Nanobody edits against a fungal 3'-5' exonuclease

The target is a 3'-5' exonuclease from the Fusarium fujikuroi species complex, possibly a single domain of it.

Target sequence: MQNLTSDVEVVNTIQGVKSLADGIAVLNASHRNALPLLYIDIDPQSLGPNGELNLLTIMLCYGPEYRRRLYLVDVNRLANQAFSSRGYYGASLRSILDSASYQKVVFDGVHDLQLMESVSEENSGEPGGWV

Starting nanobody, numbered sequentially along the chain: QVQLQESGGGLVQAGGSLRLSCKASGISVRRYNMTWYRQAPGKERELVALITSISLEATVDSVKGRFTISRDNVQNTVYLEMNNLKPEDTAVYYCNAYDPYTDEDYWGQGTQVTVSS

Predicted complex (target, then binder):
Amino acid sequence: MQNLTSDVEVVNTIQGVKSLADGIAVLNASHRNALPLLYIDIDPQSLGPNGELNLLTIMLCYGPEYRRRLYLVDVNRLANQAFSSRGYYGASLRSILDSASYQKVVFDGVHDLQLMESVSEENSGEPGGWV
Amino acid sequence: QVQLQESGGGLVQAGGSLRLSCKASGISVRRYNMTWYRQAPGKERELVALITSISLEATVDSVKGRFTISRDNVQNTVYLEMNNLKPEDTAVYYCNAYDPYTDEDYWGQGTQVTVSS
């Protein structure tokens, strides 16, 4: 079994995003660990000059041994399609991020971002109660 | 021309093990989302295990801890290692390859697994 550092993957294609969404959807249906499945990191280096998100970091923690996989989603390249593209099972990163049925923790180092609380893409930030 | 050929099914006693193989031609398994499904008589086909083109593996709850999906890119083959088999695992097992680029998928013809008590 490979260690965590060898499992970092850059996702910069629509195909990769669809594959990631499908994998997350299937994992979530069977996720029984005490820890959340998804850990999402947004820091200042993830933003462009106008505050737009350029990089979305997703770590998955799953299975009985708490396997960890790190995905770097290139939002700068993919733009809206990083979030809107649906895989075979109908999930998108947007639907995953918006759904309370996916256990997740969001690390938002930029600021409370109001974009988190009441602003969304305009209202798509996680409600209070997260990191 | 894409072909998926499953093998390794058969009759096994409860508690036993089998390894299914899905040999692909016309595609590279590493670039596809490869999935095992199964269908018991009179039931709908259901997902069993997935390995994505980004090497993310997942299994459904009913087989968690007992089944493992893996991929051999050199042999262009996907495996389903099935341990601690139960009578309720009796089904035809199908290999599916999904191309997220074209949204097309391909199916094998299936292999029968029968678990006797």

All structures and effects on binding described here are computed predictions, not laboratory measurements.

Round 1 edits the starting nanobody with Thr35Tyr in CDR1 and Ser55Arg in CDR2. Thr35 grazes target Tyr89, and the Ser55 backbone hydrogen-bonds to target Arg69. The variant is far inferior by the score, so the start remains the working design. No reliable complex is predicted. Tyrosine may be too bulky, or the new arginine may repel target Arg69.

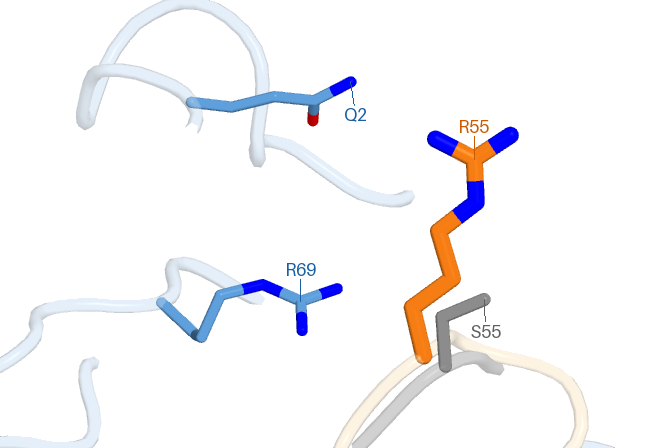
Ser55Arg, overlaid on the earlier pose, near target Gln2 and Arg69, with the old side chain gray, the new one orange and target residues blue. These views use one predicted model apiece and draw its polar contacts as dashes; the description keeps to bonds found in a majority of the models.

Round 2 tries Thr35Asp and Leu56His. Thr35 lies at the edge of target Tyr89, while Leu56 in CDR2 packs between the target's helix (Gly23, Leu27) and strands (Leu60, Tyr62). By the score the pair is far inferior, and it is dropped. The binder finds no dependable pose, possibly because polar histidine suits this largely hydrophobic pocket poorly, although the aspartate could also contribute.

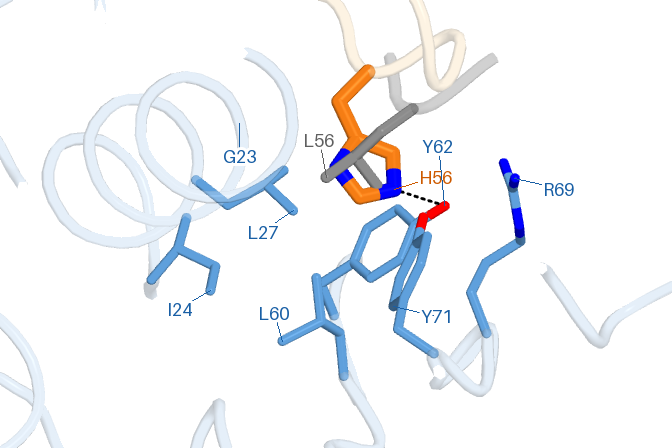
Leu56His among target Gly23, Leu27, Leu60 and Tyr62.

Round 3 combines Ile54Val in CDR2 with Tyr98Trp and Tyr101Glu in CDR3. Ile54 packs against target Ser19, Leu20 and Tyr71, Tyr98 against target Tyr88, and Tyr101 against target Gln15. The result is superior by the score and becomes the working design. Val54 keeps those neighbors, adds target Gly16 and forms a backbone hydrogen bond to target Tyr71. Trp98 extends to target Lys18 and Gly87, and Glu101 stays on Gln15. Closer seating of the smaller valine and broader packing by tryptophan may outweigh a lost salt bridge between binder Asp103 and target Lys18.

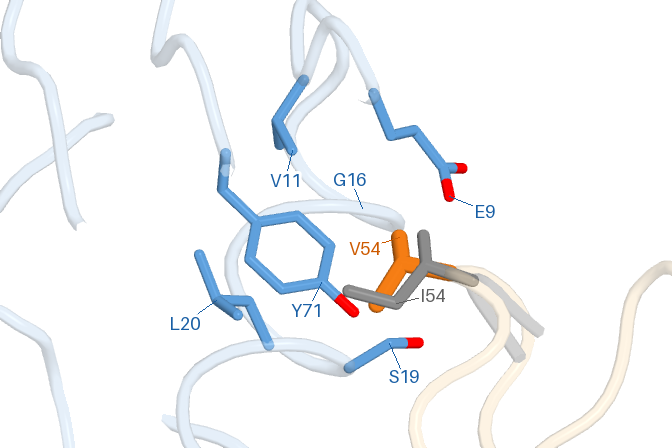
Ile54Val beside target Gly16, Ser19, Leu20 and Tyr71.

Round 4 makes Leu50Ile, Thr52Glu and Leu56Phe, all in CDR2. Along the target helix, Leu50 covers Asp22 and Val26, Thr52 rests on Ser19, and Leu56 meets Gly23 and Leu27. This set proves far inferior by the score and is discarded. Its placement on the target is uncertain. Phenylalanine may overfill the pocket, and glutamate may be unwelcome near target Asp22.

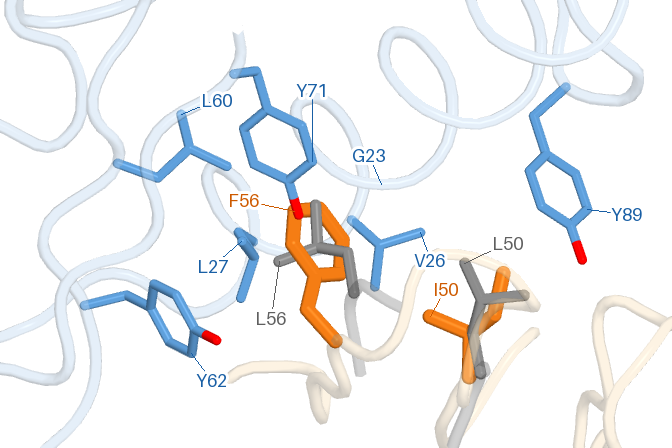
Leu56Phe and Leu50Ile with target Gly23, Val26, Leu27 and Tyr89.

Round 5 pairs Leu56Phe with Ser53Gly in CDR2 and Asn96Tyr in CDR3. Leu56 occupies the pocket, Ser53 hydrogen-bonds to target Ser19, and Asn96 brushes target Tyr88. The outcome is far inferior by the score, and nothing is kept. Again no convincing complex emerges. Glycine removes a hydrogen-bonding hydroxyl, and both aromatic rings may cause crowding.

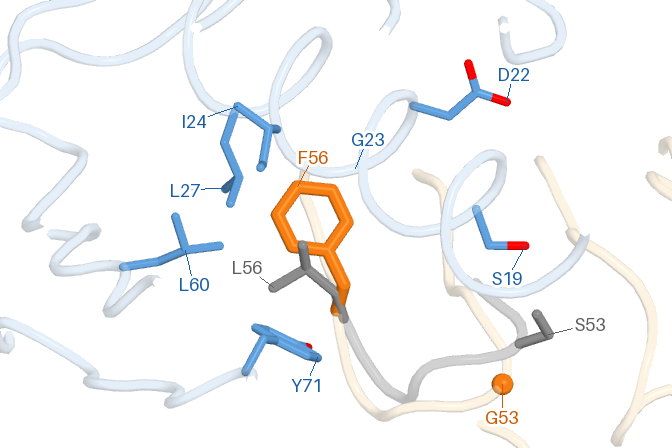
Leu56Phe and Ser53Gly, overlaid on the earlier pose, near target Ser19, Gly23 and Leu27.

Round 6 tests Leu56Phe with Glu57Asp and Glu101His. Next to the pocket-filling Leu56, Glu57 forms salt bridges with target Arg67 and Arg69, while Glu101 touches target Gln15. Far inferior by the score, this variant is also set aside, and it has no trustworthy pose. Phenylalanine is the common factor in rounds 4 to 6, which suggests a size limit in the pocket without isolating it.

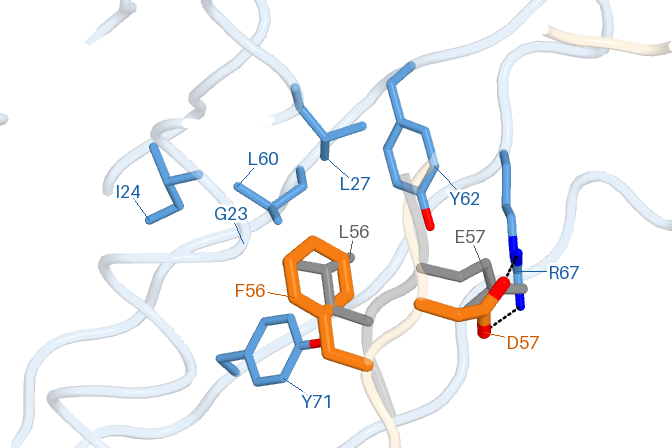
Leu56Phe and Glu57Asp near target Leu27, Leu60, Tyr62 and Arg67.

Round 7 makes Asp103Glu and Asp105Gln in CDR3. Asp103 now has no steady partner, and Asp105 packs and hydrogen-bonds with target Tyr88. The pair is superior by the score, and both edits enter the working design. Glu103 restores the salt bridge to target Lys18, whereas Gln105 only skims Tyr88. Glutamate's extra methylene plausibly supplies the reach, though the edits are not tested apart.

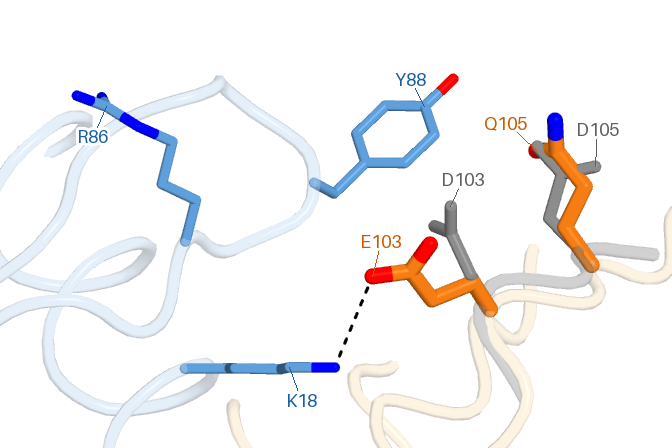
Asp105Gln and Asp103Glu with target Lys18, Arg86 and Tyr88.

Round 8 introduces Val54Thr, Trp98Tyr and Gln105Glu. Val54 sits against target Gly16, Ser19, Leu20 and Tyr71, Trp98 covers target Gly87 and Tyr88, and Gln105 lightly touches Tyr88. The combination is far inferior by the score and is not adopted. Thr54 retains Gly16 and the backbone bond and touches target Glu9, but stops packing on Ser19, Leu20 and Tyr71. Tyr98 loses Gly87, Glu105 remains marginal, and binder Glu103 loses its salt bridge. A new backbone bond from binder Arg31 to target Gln15 apparently cannot compensate. Threonine matches valine in shape, so its polarity may be what disturbs the packing.

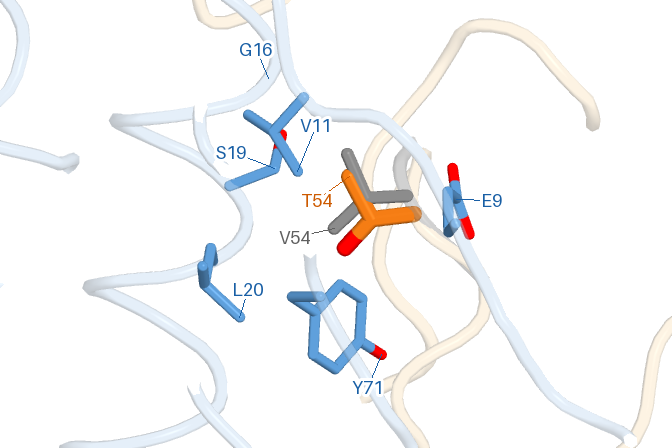
Val54Thr near target Glu9, Gly16, Leu20 and Tyr71.

Round 9 applies Asn33Tyr, Thr52His and Glu103Asn. Asn33 in CDR1 hydrogen-bonds to target Ser19, Thr52 packs on that serine, and Glu103 pairs with target Lys18. By the score the variant is far inferior, leaving the working design unchanged. The model cannot place it reliably. The rings probably crowd Ser19, and neutral asparagine cannot form a salt bridge.

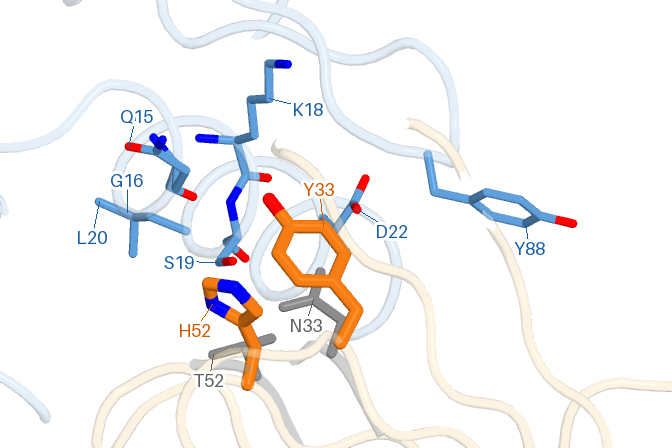
Asn33Tyr and Thr52His, overlaid on the earlier pose, around target Lys18, Ser19 and Asp22.

Round 10 tries Arg31Asn and Leu56Ile. Arg31 in CDR1 makes no lasting contact, and Leu56 lies against target Gly23, Leu27, Leu60 and Tyr62. The variant is about level by the score and is not carried forward. Asn31 is likewise unengaged, while Ile56 trades Tyr62 for target Leu20 and Tyr71. The pocket seems to accept another aliphatic side chain of the same size.

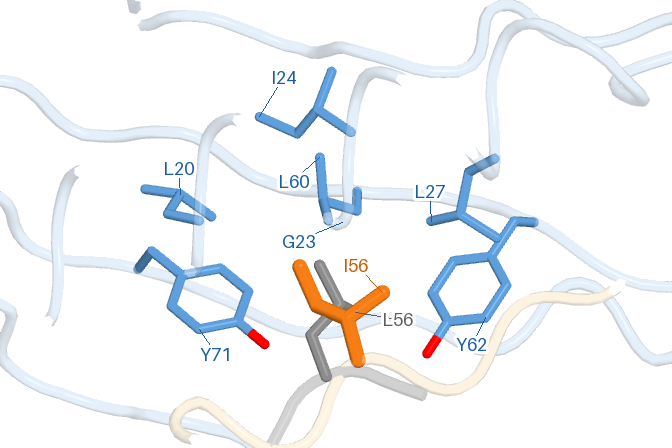
Leu56Ile among target Leu20, Gly23, Leu27, Leu60 and Tyr71.

Round 11 makes Asn33Ser and Leu56Arg, replacing a hydrogen-bond partner of target Ser19 and the occupant of the pocket. These edits are far inferior by the score and are dropped. No credible pose remains. A likely cost is forcing a long, charged side chain into a hydrophobic site near target Arg69, though the shorter serine may matter too.

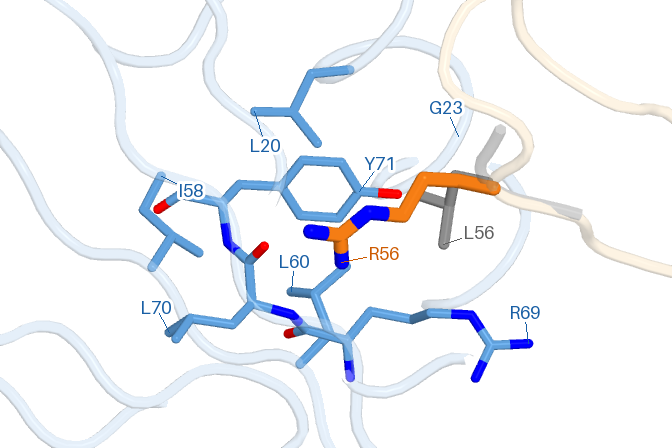
Leu56Arg, overlaid on the earlier pose, near target Leu20, Leu60, Arg69 and Tyr71.

Round 12 edits CDR2 with Ser53Thr, Ser55Asn and Leu56Ile. Ser53 hydrogen-bonds to target Ser19, Ser55 now only grazes target Glu9, Arg69 and Tyr71, and Leu56 fills the pocket. The variant is superior by the score and becomes the working design. Thr53 preserves its bond, Asn55 hydrogen-bonds to Glu9 and through its backbone to Arg69, and Ile56 again reaches target Leu20 and Tyr71. Since isoleucine brought no evident gain in round 10, the benefit may lie in the other edits or the combination.

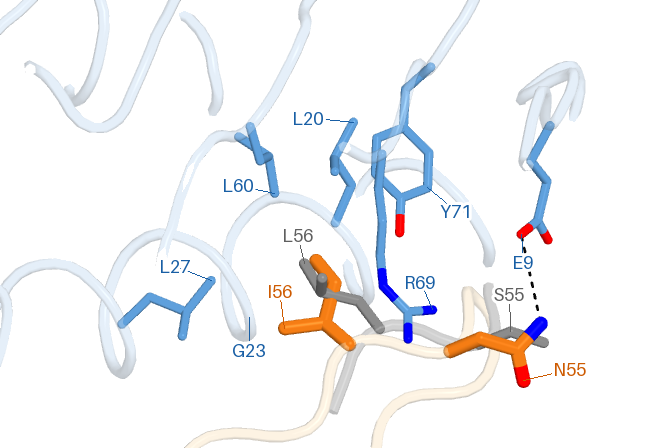
Leu56Ile and Ser55Asn with target Glu9, Leu20, Arg69 and Tyr71.

Round 13 tests Asn33Ser, Val54Leu and Asn55His. Asn33 bonds to target Ser19, Val54 packs from target Glu9 across to Leu20 and Tyr71, and Asn55 bonds to Glu9 and Arg69. This time the result is inferior by the score, and the working design stands. Ser33 loses Ser19, Leu54 keeps its contacts except Glu9, and His55 retains only the backbone bond to Arg69. The lost polar contacts may together explain the decline.

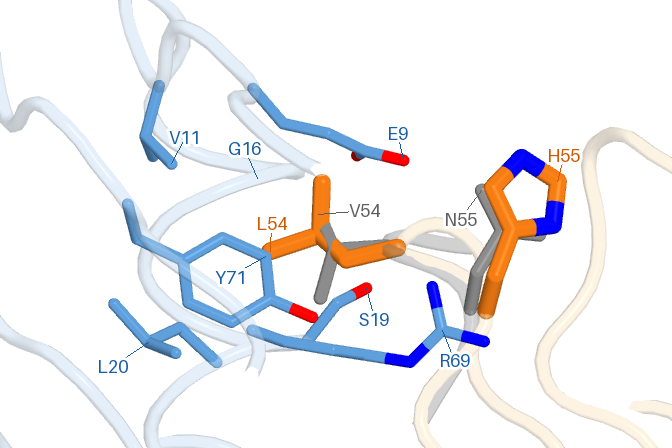
Val54Leu and Asn55His near target Glu9, Leu20, Arg69 and Tyr71.

Round 14 combines Asn55Ser with Glu104Val in CDR3. Asn55 hydrogen-bonds to target Glu9 and Arg69, while Glu104 has no steady contact. The score is essentially unchanged, and neither edit is kept. Ser55 gives up both bonds for glancing contacts, and Val104 stays clear of the target. The asparagine's bonds therefore seem dispensable, which cautions against crediting them for round 12.

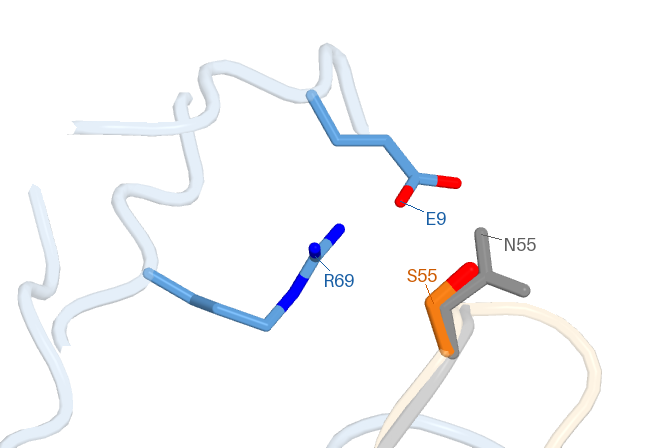
Asn55Ser beside target Glu9 and Arg69.

Round 15 makes Arg31Asn and Tyr32Leu in CDR1, along with Glu104Leu. None of the original residues touches the target consistently. By the score the variant is comparable, so the working design stays. The replacements make no steady contacts either, which probably explains the tolerance.

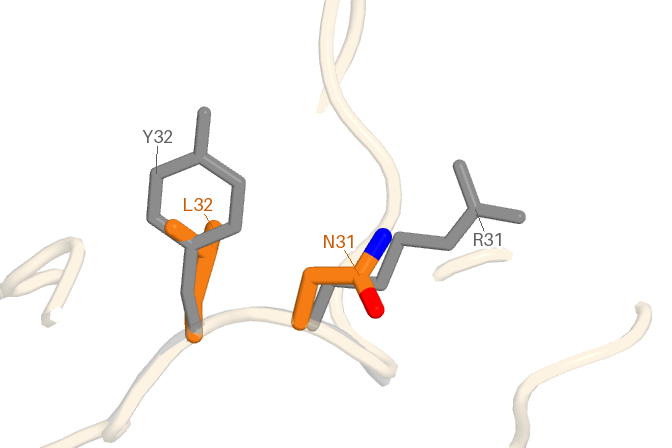
Arg31Asn and Tyr32Leu, with no target residue close enough to draw.

Round 16 introduces Thr53Asn, Val54Tyr and Trp98Tyr. Thr53 bonds to target Ser19, Val54 nestles by target Gly16 and Leu20, and Trp98 lies on target Gly87 and Tyr88. The set is far inferior by the score and is discarded, with no dependable pose predicted. Tyrosine occupies position 98 in the starting complex, so suspicion falls more on CDR2, particularly the large ring in valine's place.

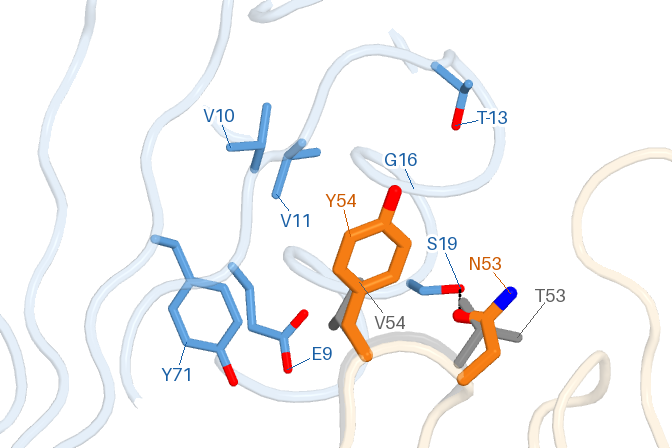
Val54Tyr and Thr53Asn near target Glu9, Gly16, Ser19 and Tyr71.

Round 17 shortens side chains with Asn33Gly, Ile56Val and Glu57Asp. Asn33 engages target Ser19, Ile56 reaches target Leu20 in the pocket, and Glu57 bridges target Arg67 and Arg69. The result, far inferior by the score, is not retained. Gly33 loses Ser19 and Val56 loses Leu20. Asp57 keeps Arg67 and hydrogen-bonds to target Tyr62 but gives up Arg69, and binder Asn55 lets go of target Glu9. Insufficient reach at several sites is a plausible cause.

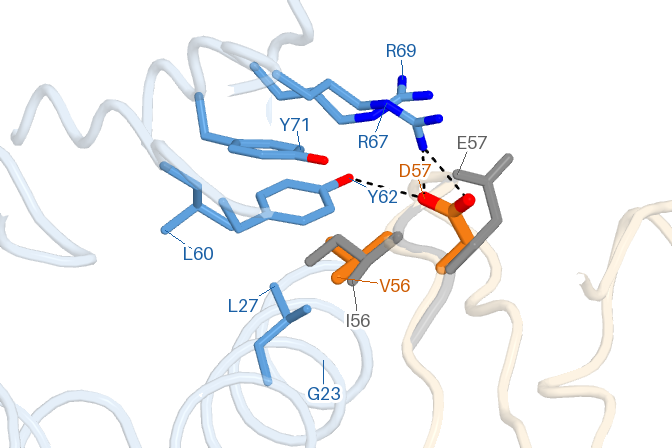
Ile56Val and Glu57Asp with target Leu27, Tyr62, Arg67 and Arg69.

Round 18 tries Trp98Glu and Pro100Asn in CDR3. Trp98 covers target Gly87 and Tyr88, while Pro100 packs on target Gln15 and Lys18 and makes a backbone hydrogen bond to Lys18. The pair is far inferior by the score and is dropped. Asn100 keeps those contacts and adds hydrogen bonds to target Ser19 and the Gln15 backbone. However, Glu98 loses Gly87 and lies close to target Asp22, binder Asn33 stops packing on Ser19, and binder Glu103 loses its salt bridge. Charge repulsion and the loss of proline's rigidity may outweigh the new bonds.

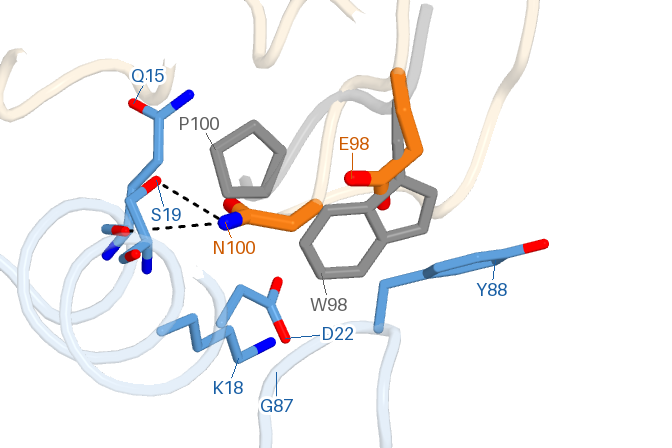
Pro100Asn and Trp98Glu near target Gln15, Lys18, Asp22 and Tyr88.

The best design is the one from round 12, which is far superior to the start by the score and has a confidently predicted interface. It carries Ser53Thr, Ile54Val, Ser55Asn, Leu56Ile, Tyr98Trp, Tyr101Glu, Asp103Glu and Asp105Gln. In this model Gln105 packs and hydrogen-bonds with target Tyr88.

Final sequence: QVQLQESGGGLVQAGGSLRLSCKASGISVRRYNMTWYRQAPGKERELVALITTVNIEATVDSVKGRFTISRDNVQNTVYLEMNNLKPEDTAVYYCNAWDPETEEQYWGQGTQVTVSS

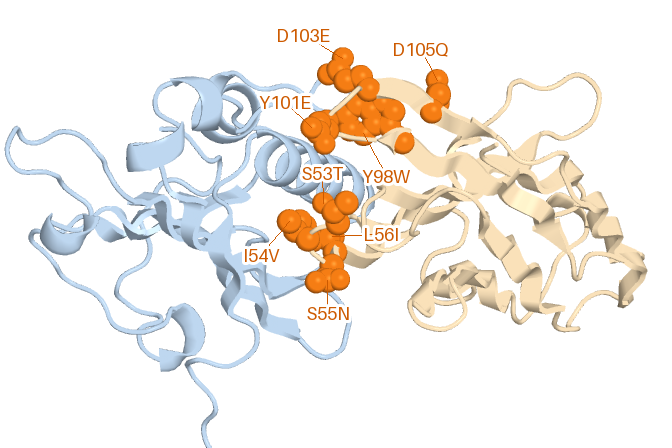
The final complex, with the target pale blue, the binder pale orange and side chains that differ from the start as orange spheres.

For this target, the predictions favor a closely fitted CDR2 lying between helix and strands. Binder position 56 suits leucine or isoleucine against target Gly23, Leu27 and Leu60, and position 54 suits a compact hydrophobe such as valine beside target Leu20 and Tyr71. Target Ser19 is best met by modest polar side chains: Asn33, Thr52 and Thr53 or Ser53. Glutamates at binder positions 57 and 103 reach the target's Arg67/Arg69 pair and Lys18, respectively, while Trp98 and Pro100 supply CDR3 packing. Unedited framework contacts complete the interface, including binder Tyr37 with target Tyr89, Leu47 with target Val26, and Asp61 with target Arg32.

Binder positions 31, 32 and 104 appear tolerant, and 55 accepts serine or asparagine. With the caveat that edits always came in groups, the predictions argue against aromatic or charged residues at 56, polar or aromatic ones at 54, rings crowding target Ser19, shortening binder Asn33, and negative charge near target Asp22.